Q: A methionine on a helix of the target, a DUF86 domain-containing protein, sits amid a hydrophobic patch edged with charged residues. How does this 63-residue minibinder meet it?

Target: MSKKGREITDYLNDILGSINDVKEFVSGMTYDAFAADKKTVNAVIRSLEVLGEATKHVPASFRNRHPNIPWNKMAGMRDVLIHDYMGVDLKTVWKVAQERLPEIKPLVEGVVSEKGNE

Starting binder: MSIEAVLEMILALLFGGSKVDPERVKREFEKFRRENKDNPEWFENLSKREQRAVLLFMFVMGV

A: All structures and binding outcomes here are computed, not measured. The binder's fourth helix lays Leu56 and Phe59 against that methionine, target Met77, and its Arg49 forms a salt bridge with target Asp84. The first helix contributes Phe15 and a backbone hydrogen bond from Leu14 to target Asp89. Residues numbered 70 or above belong to the target, and the lower numbers mentioned belong to the binder. Each mutant is made from and compared with the incumbent, the best design so far.

Q: How does F15M+L55V+V63E affect binding?

A: Unfavourably: predicted binding suffers. In the incumbent, Phe15 rests against target Val80, Asp84, Gly87 and Val88, Leu55 grazes the surface, and Val63 has a backbone hydrogen bond to Lys73. Losing the ring may matter, but the mutant has no reliable modelled placement to show it.

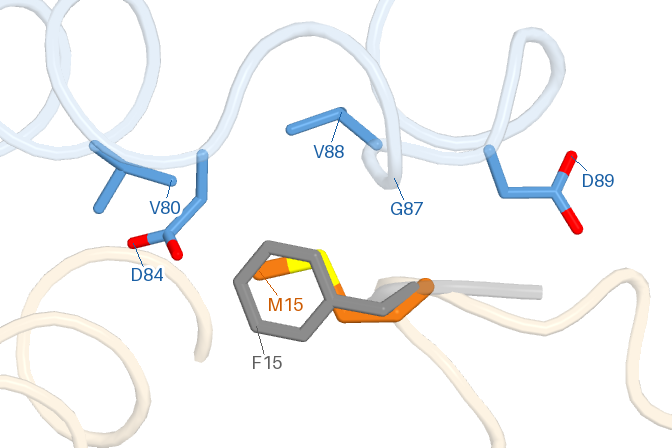
F15M near target Val80, Asp84 and Val88, with the old side chain gray, the new one orange and target residues blue. These views use one predicted model apiece and draw its polar contacts as dashes; the text follows the consensus of the predictions, so the two can differ.

Q: Is F15I+R52Y+M61Y a stronger binder, a weaker one or unchanged?

A: Weaker, by prediction. Besides the Phe15 ring, it gives up Arg52 beside the target's acidic Asp79 and flexible Met61 against Lys95. Rigid tyrosines may suit those spots poorly, though the new contacts are uncertain.

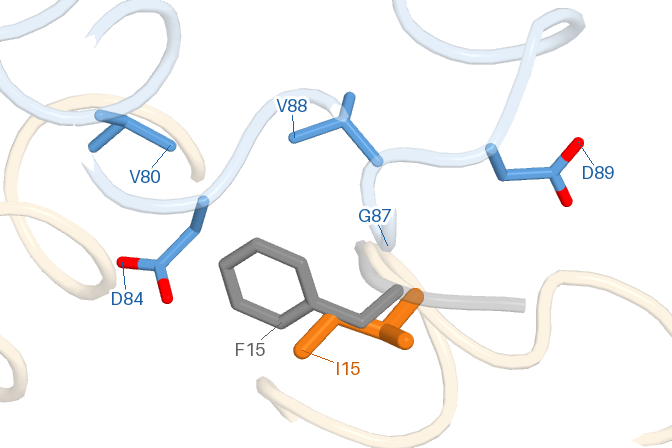
F15I near target Val80, Gly87 and Val88.

Q: Should R49L+M61N bind worse than the incumbent?

A: Yes, it is expected to. Leucine cannot keep the salt bridge to target Asp84, and asparagine offers Lys95 less hydrocarbon than methionine does. Either could contribute, and no dependable complex emerges.

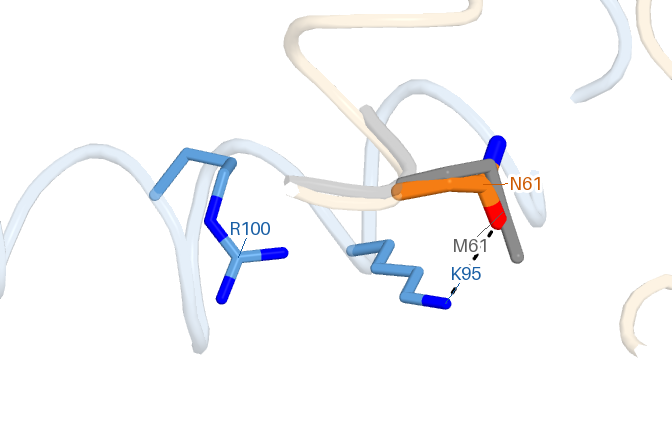
M61N beside target Lys95 and Arg100.

Q: Would F59H+M61V hurt how the binder sticks?

A: Yes, it's predicted to hurt badly. Phe59 nestles among target Pro70, Lys73, Met74, Met77, Val96, Arg100 and Ile104. Polar histidine probably suits this largely greasy pocket poorly, but valine also shortens the reach toward Lys95, and the mutant's position is unresolved.

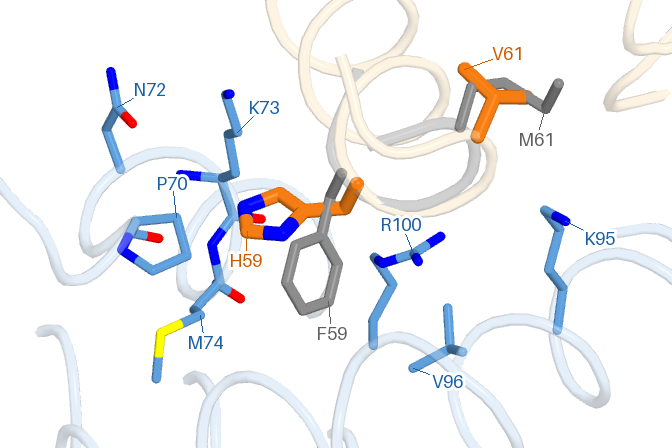
F59H+M61V laid onto the earlier design's pose, near target Met74, Lys95 and Val96.

Q: What is the effect of L55Y+F59Y?

A: Very unfavourable: computed binding suffers greatly, with no trustworthy placement. Tyrosine at 59 would bring a hydroxyl into the same pocket, where burial without a partner could be costly. The added bulk at 55 may share the blame.

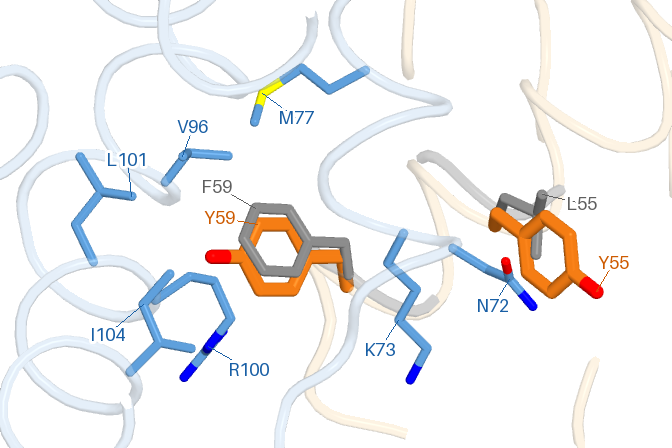
L55Y+F59Y among target Asn72, Lys73, Met77 and Ile104.

Q: Where does L56F+M61Q fall: stronger, weaker or no change?

A: Far stronger in the prediction, and it becomes the incumbent. Phe56 keeps leucine's contacts with target Met77 and Val80 and also reaches Val88 and Thr92, plausibly filling the patch better. Gln61 hydrogen-bonds to Lys95, where methionine only leaned. Elsewhere, Gly17 gains a backbone hydrogen bond to Asp89, and Val60 meets Val96. Neither replacement can take sole credit.

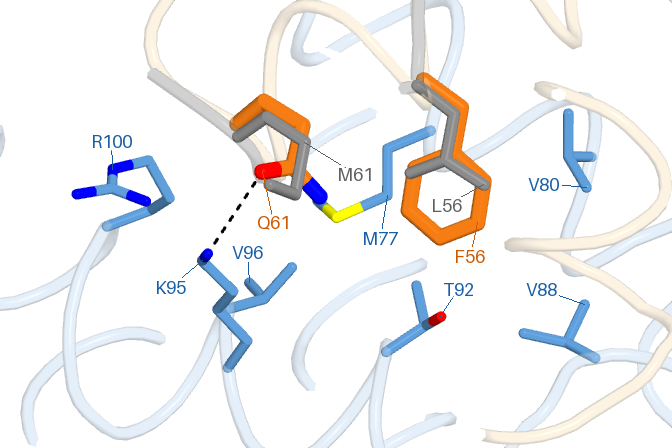
L56F+M61Q with target Met77, Val80, Val88, Thr92 and Lys95.

Q: Is K31E+R49K+L55K likely to bind worse than this incumbent?

A: Yes, far worse as modelled. Lys49 keeps the charge but only brushes target Asp84, suggesting that arginine's reach and shape matter. Leu55 lies against Asn72, Lys73 and Gly76 in the incumbent, whereas Lys55 hardly engages, and Phe59 loses Ile104. Position 31, on the second helix, makes no lasting contact either way.

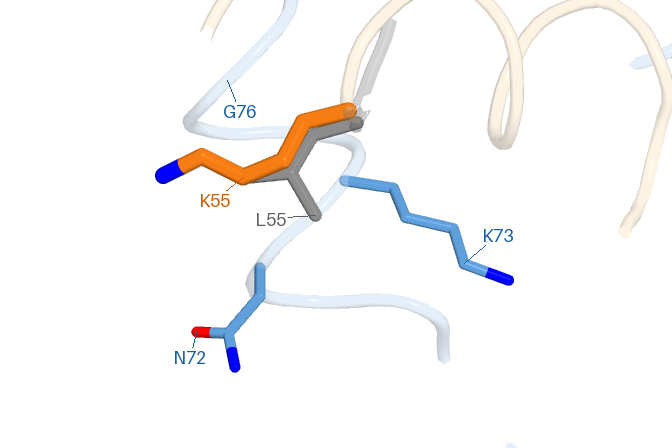
L55K beside target Asn72, Lys73 and Gly76.

Q: Would E23K+A53Y hurt?

A: No, the prediction shows no real effect, so the incumbent stays. Tyr53 turns alanine's faint touch on target Val80 into packing and hydrogen-bonds to Asp84, while position 23 loses a marginal contact with Lys95. Extra contacts need not bring a gain.

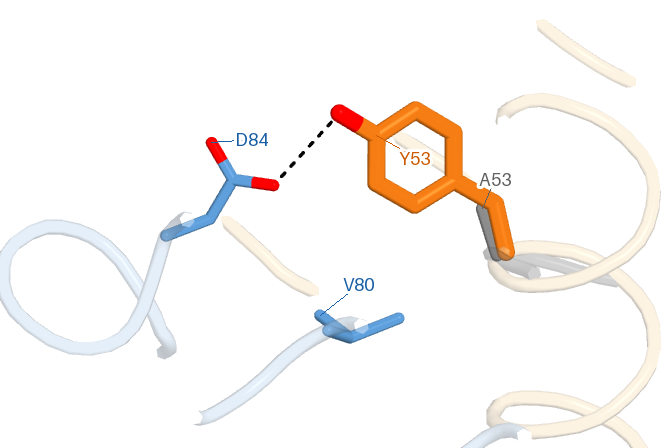
A53Y beside target Val80 and Asp84.

Q: How would you characterise F15R+F56L+V60E?

A: Strongly unfavourable: predicted binding falls sharply, and the binder has no clear position. The rings covering target Val80 and Val88 are gone, and Val60, which sits against Thr92, Lys95 and Val96, turns acidic. Lost packing and buried charge are both plausible causes.

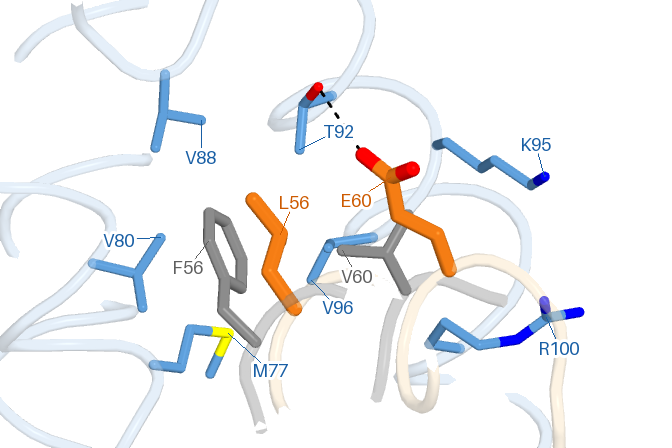
F56L+V60E near target Met77, Val80, Thr92 and Val96.

Q: Stronger, weaker or unchanged for F56W+G62Q?

A: Much weaker, as computed. Trp56 keeps phenylalanine's partners, adds target Val93 and Val96, and hydrogen-bonds to Thr92. Gln62 settles against Arg100, which glycine only skims, and bonds to Glu103. However, Gly17 loses Asp89 and Val60 loses Val96. Added bulk may shift the binder, but the contacts do not explain so large a drop.

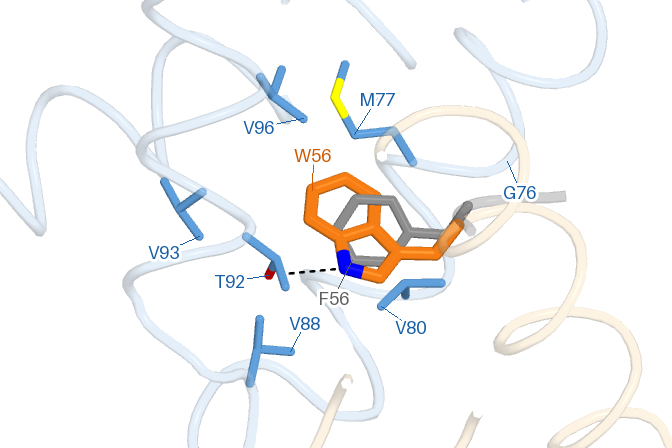
F56W among target Met77, Val88, Thr92, Val93 and Val96.

Q: Should A53H+L55F bind worse than the incumbent?

A: Yes, it is predicted to be worse. His53 makes fuller contact with target Val80 than alanine does, while Phe55 keeps Asn72 and Lys73 but loses Gly76. Leucine may fit the shallow surface over that glycine better.

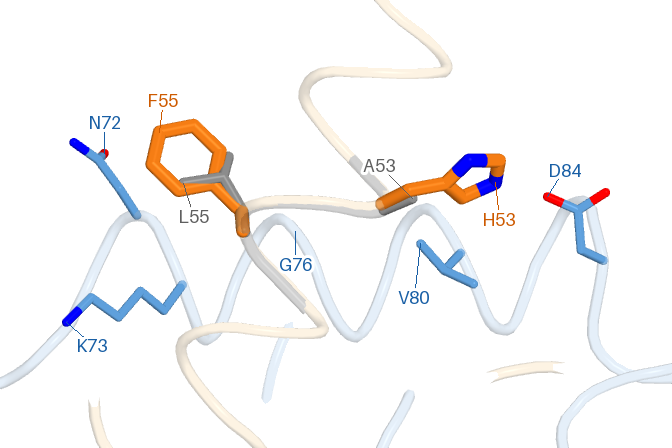
A53H+L55F near target Lys73, Gly76 and Val80.

Q: Would G17A+V60L+V63R hurt binding?

A: Yes, it's expected to hurt. Ala17 loses the backbone bond to target Asp89, perhaps because the loop needs glycine's flexibility. Leu60 retains Thr92, Lys95 and the bond to Arg100, but Val96 now meets Phe56 instead. Arg63 loses the backbone bond to Lys73 and brings a like charge near it.

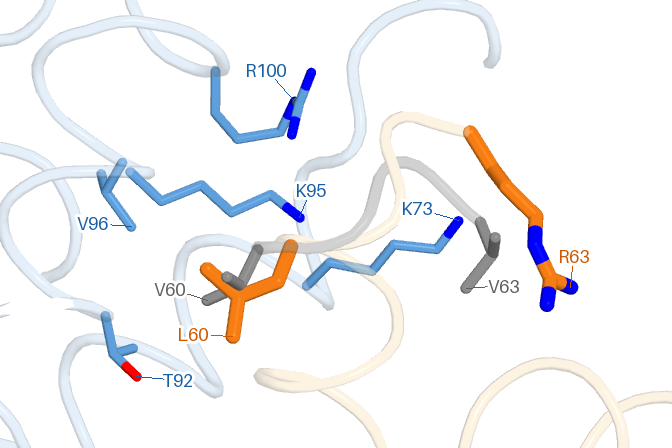
V60L+V63R near target Lys73, Thr92, Val96 and Arg100.

Q: What effect does L11F+K31E+Q61M have?

A: A favourable one: predicted binding improves, making this the incumbent. Restored Met61 trades the hydrogen bond to target Lys95 for packing, and Phe56 loses Thr92. Positions 11 and 31 have no steady hold on the target before or after. The contacts leave the gain unexplained, although an effect within the binder's own fold is possible.

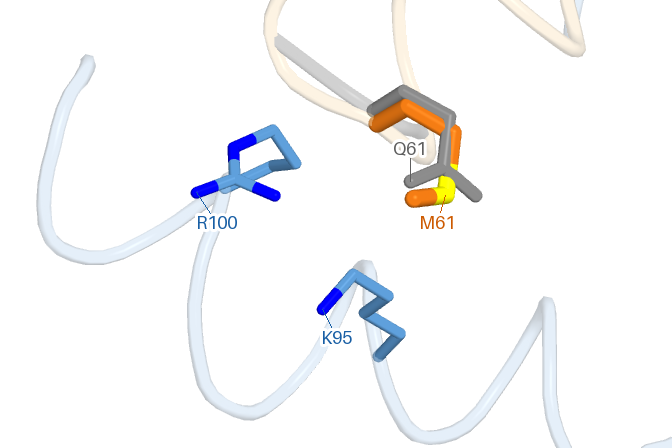
Q61M beside target Lys95 and Arg100.

Q: Does S18I+F56Y+F59I count as stronger, weaker or unchanged?

A: Far weaker by prediction, with no credible bound arrangement. In the incumbent, Ser18 has a backbone bond to target Asp89, and both phenylalanines touch Met77. A branched loop residue, a hydroxyl at 56 and a missing ring at 59 could each disturb that fit.

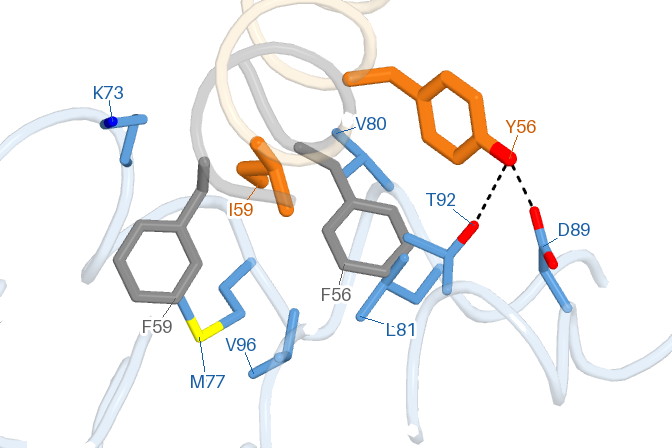
F56Y+F59I among target Lys73, Met77, Val80 and Val96.

Q: Should we expect G17N+V60N to bind worse?

A: Yes, modelled binding is far worse, and the new contacts cannot be trusted. Asparagine may disturb the loop beside target Asp89, and at 60 it puts a polar amide where valine presses against Thr92 and Lys95.

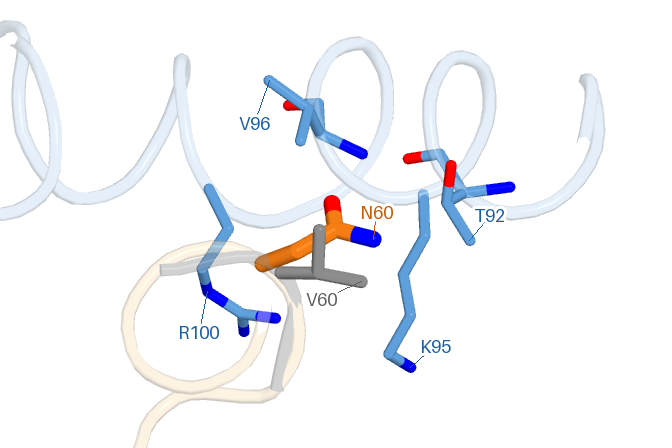
V60N laid onto the earlier design's pose, near target Thr92, Lys95 and Arg100.

Q: Would R49Y+M58D hurt how it sticks?

A: Yes, it's predicted to hurt a great deal. Tyr49 exchanges the salt bridge with target Asp84 for contact with Val80 and His83, while Asp58 touches Lys73 as methionine does. Arg52 gains a salt bridge to Asp79 but leaves Val80 and His83, Phe56 regains Thr92, and Leu55 loses Gly76. The gains apparently fail to offset the losses.

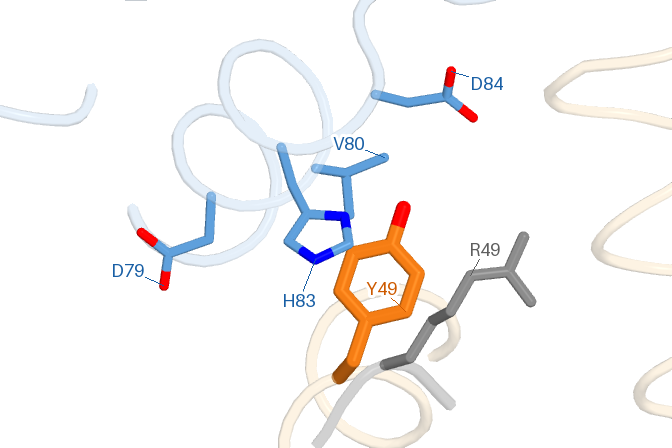
R49Y near target Asp79, Val80, His83 and Asp84.

Q: Which design comes out best overall?

A: The one carrying L11F+K31E+L56F, predicted to bind far better than the start, with a confidently modelled interface: MSIEAVLEMIFALLFGGSKVDPERVKREFEEFRRENKDNPEWFENLSKREQRAVLFFMFVMGV

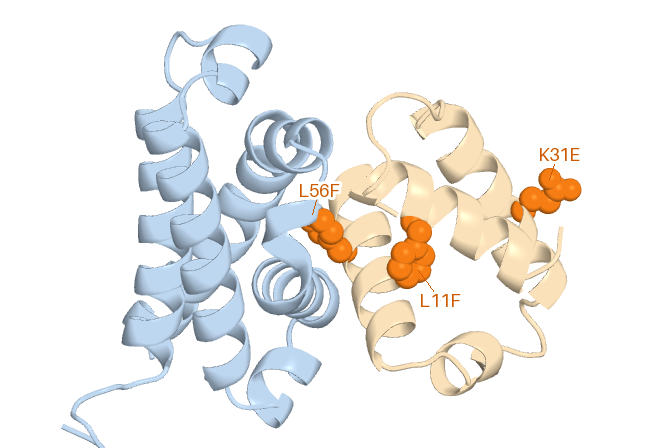
The whole final complex, with the target pale blue, the binder pale orange and side chains that differ from the start as orange spheres.

Q: What does this target want from a binder?

A: The predictions favour phenylalanine at binder positions 15, 56 and 59, covering target Met77, Val80, Val88 and the pocket by Met74 and Ile104. Around that core they favour Arg49 paired with Asp84, Arg52 alongside Asp79, and nonpolar Leu55, Met58, Val60 and Met61. Backbone hydrogen bonds tie Leu14, Gly17 and Ser18 to Asp89, and Val63 to Lys73.

Because replacements come in groups, the warnings are inferences. The predictions argue against removing the core rings or making them larger or more polar, putting polar groups at 60, replacing Arg49 or Leu55, and giving Gly17 a side chain. Added contacts alone are no sign of better predicted binding.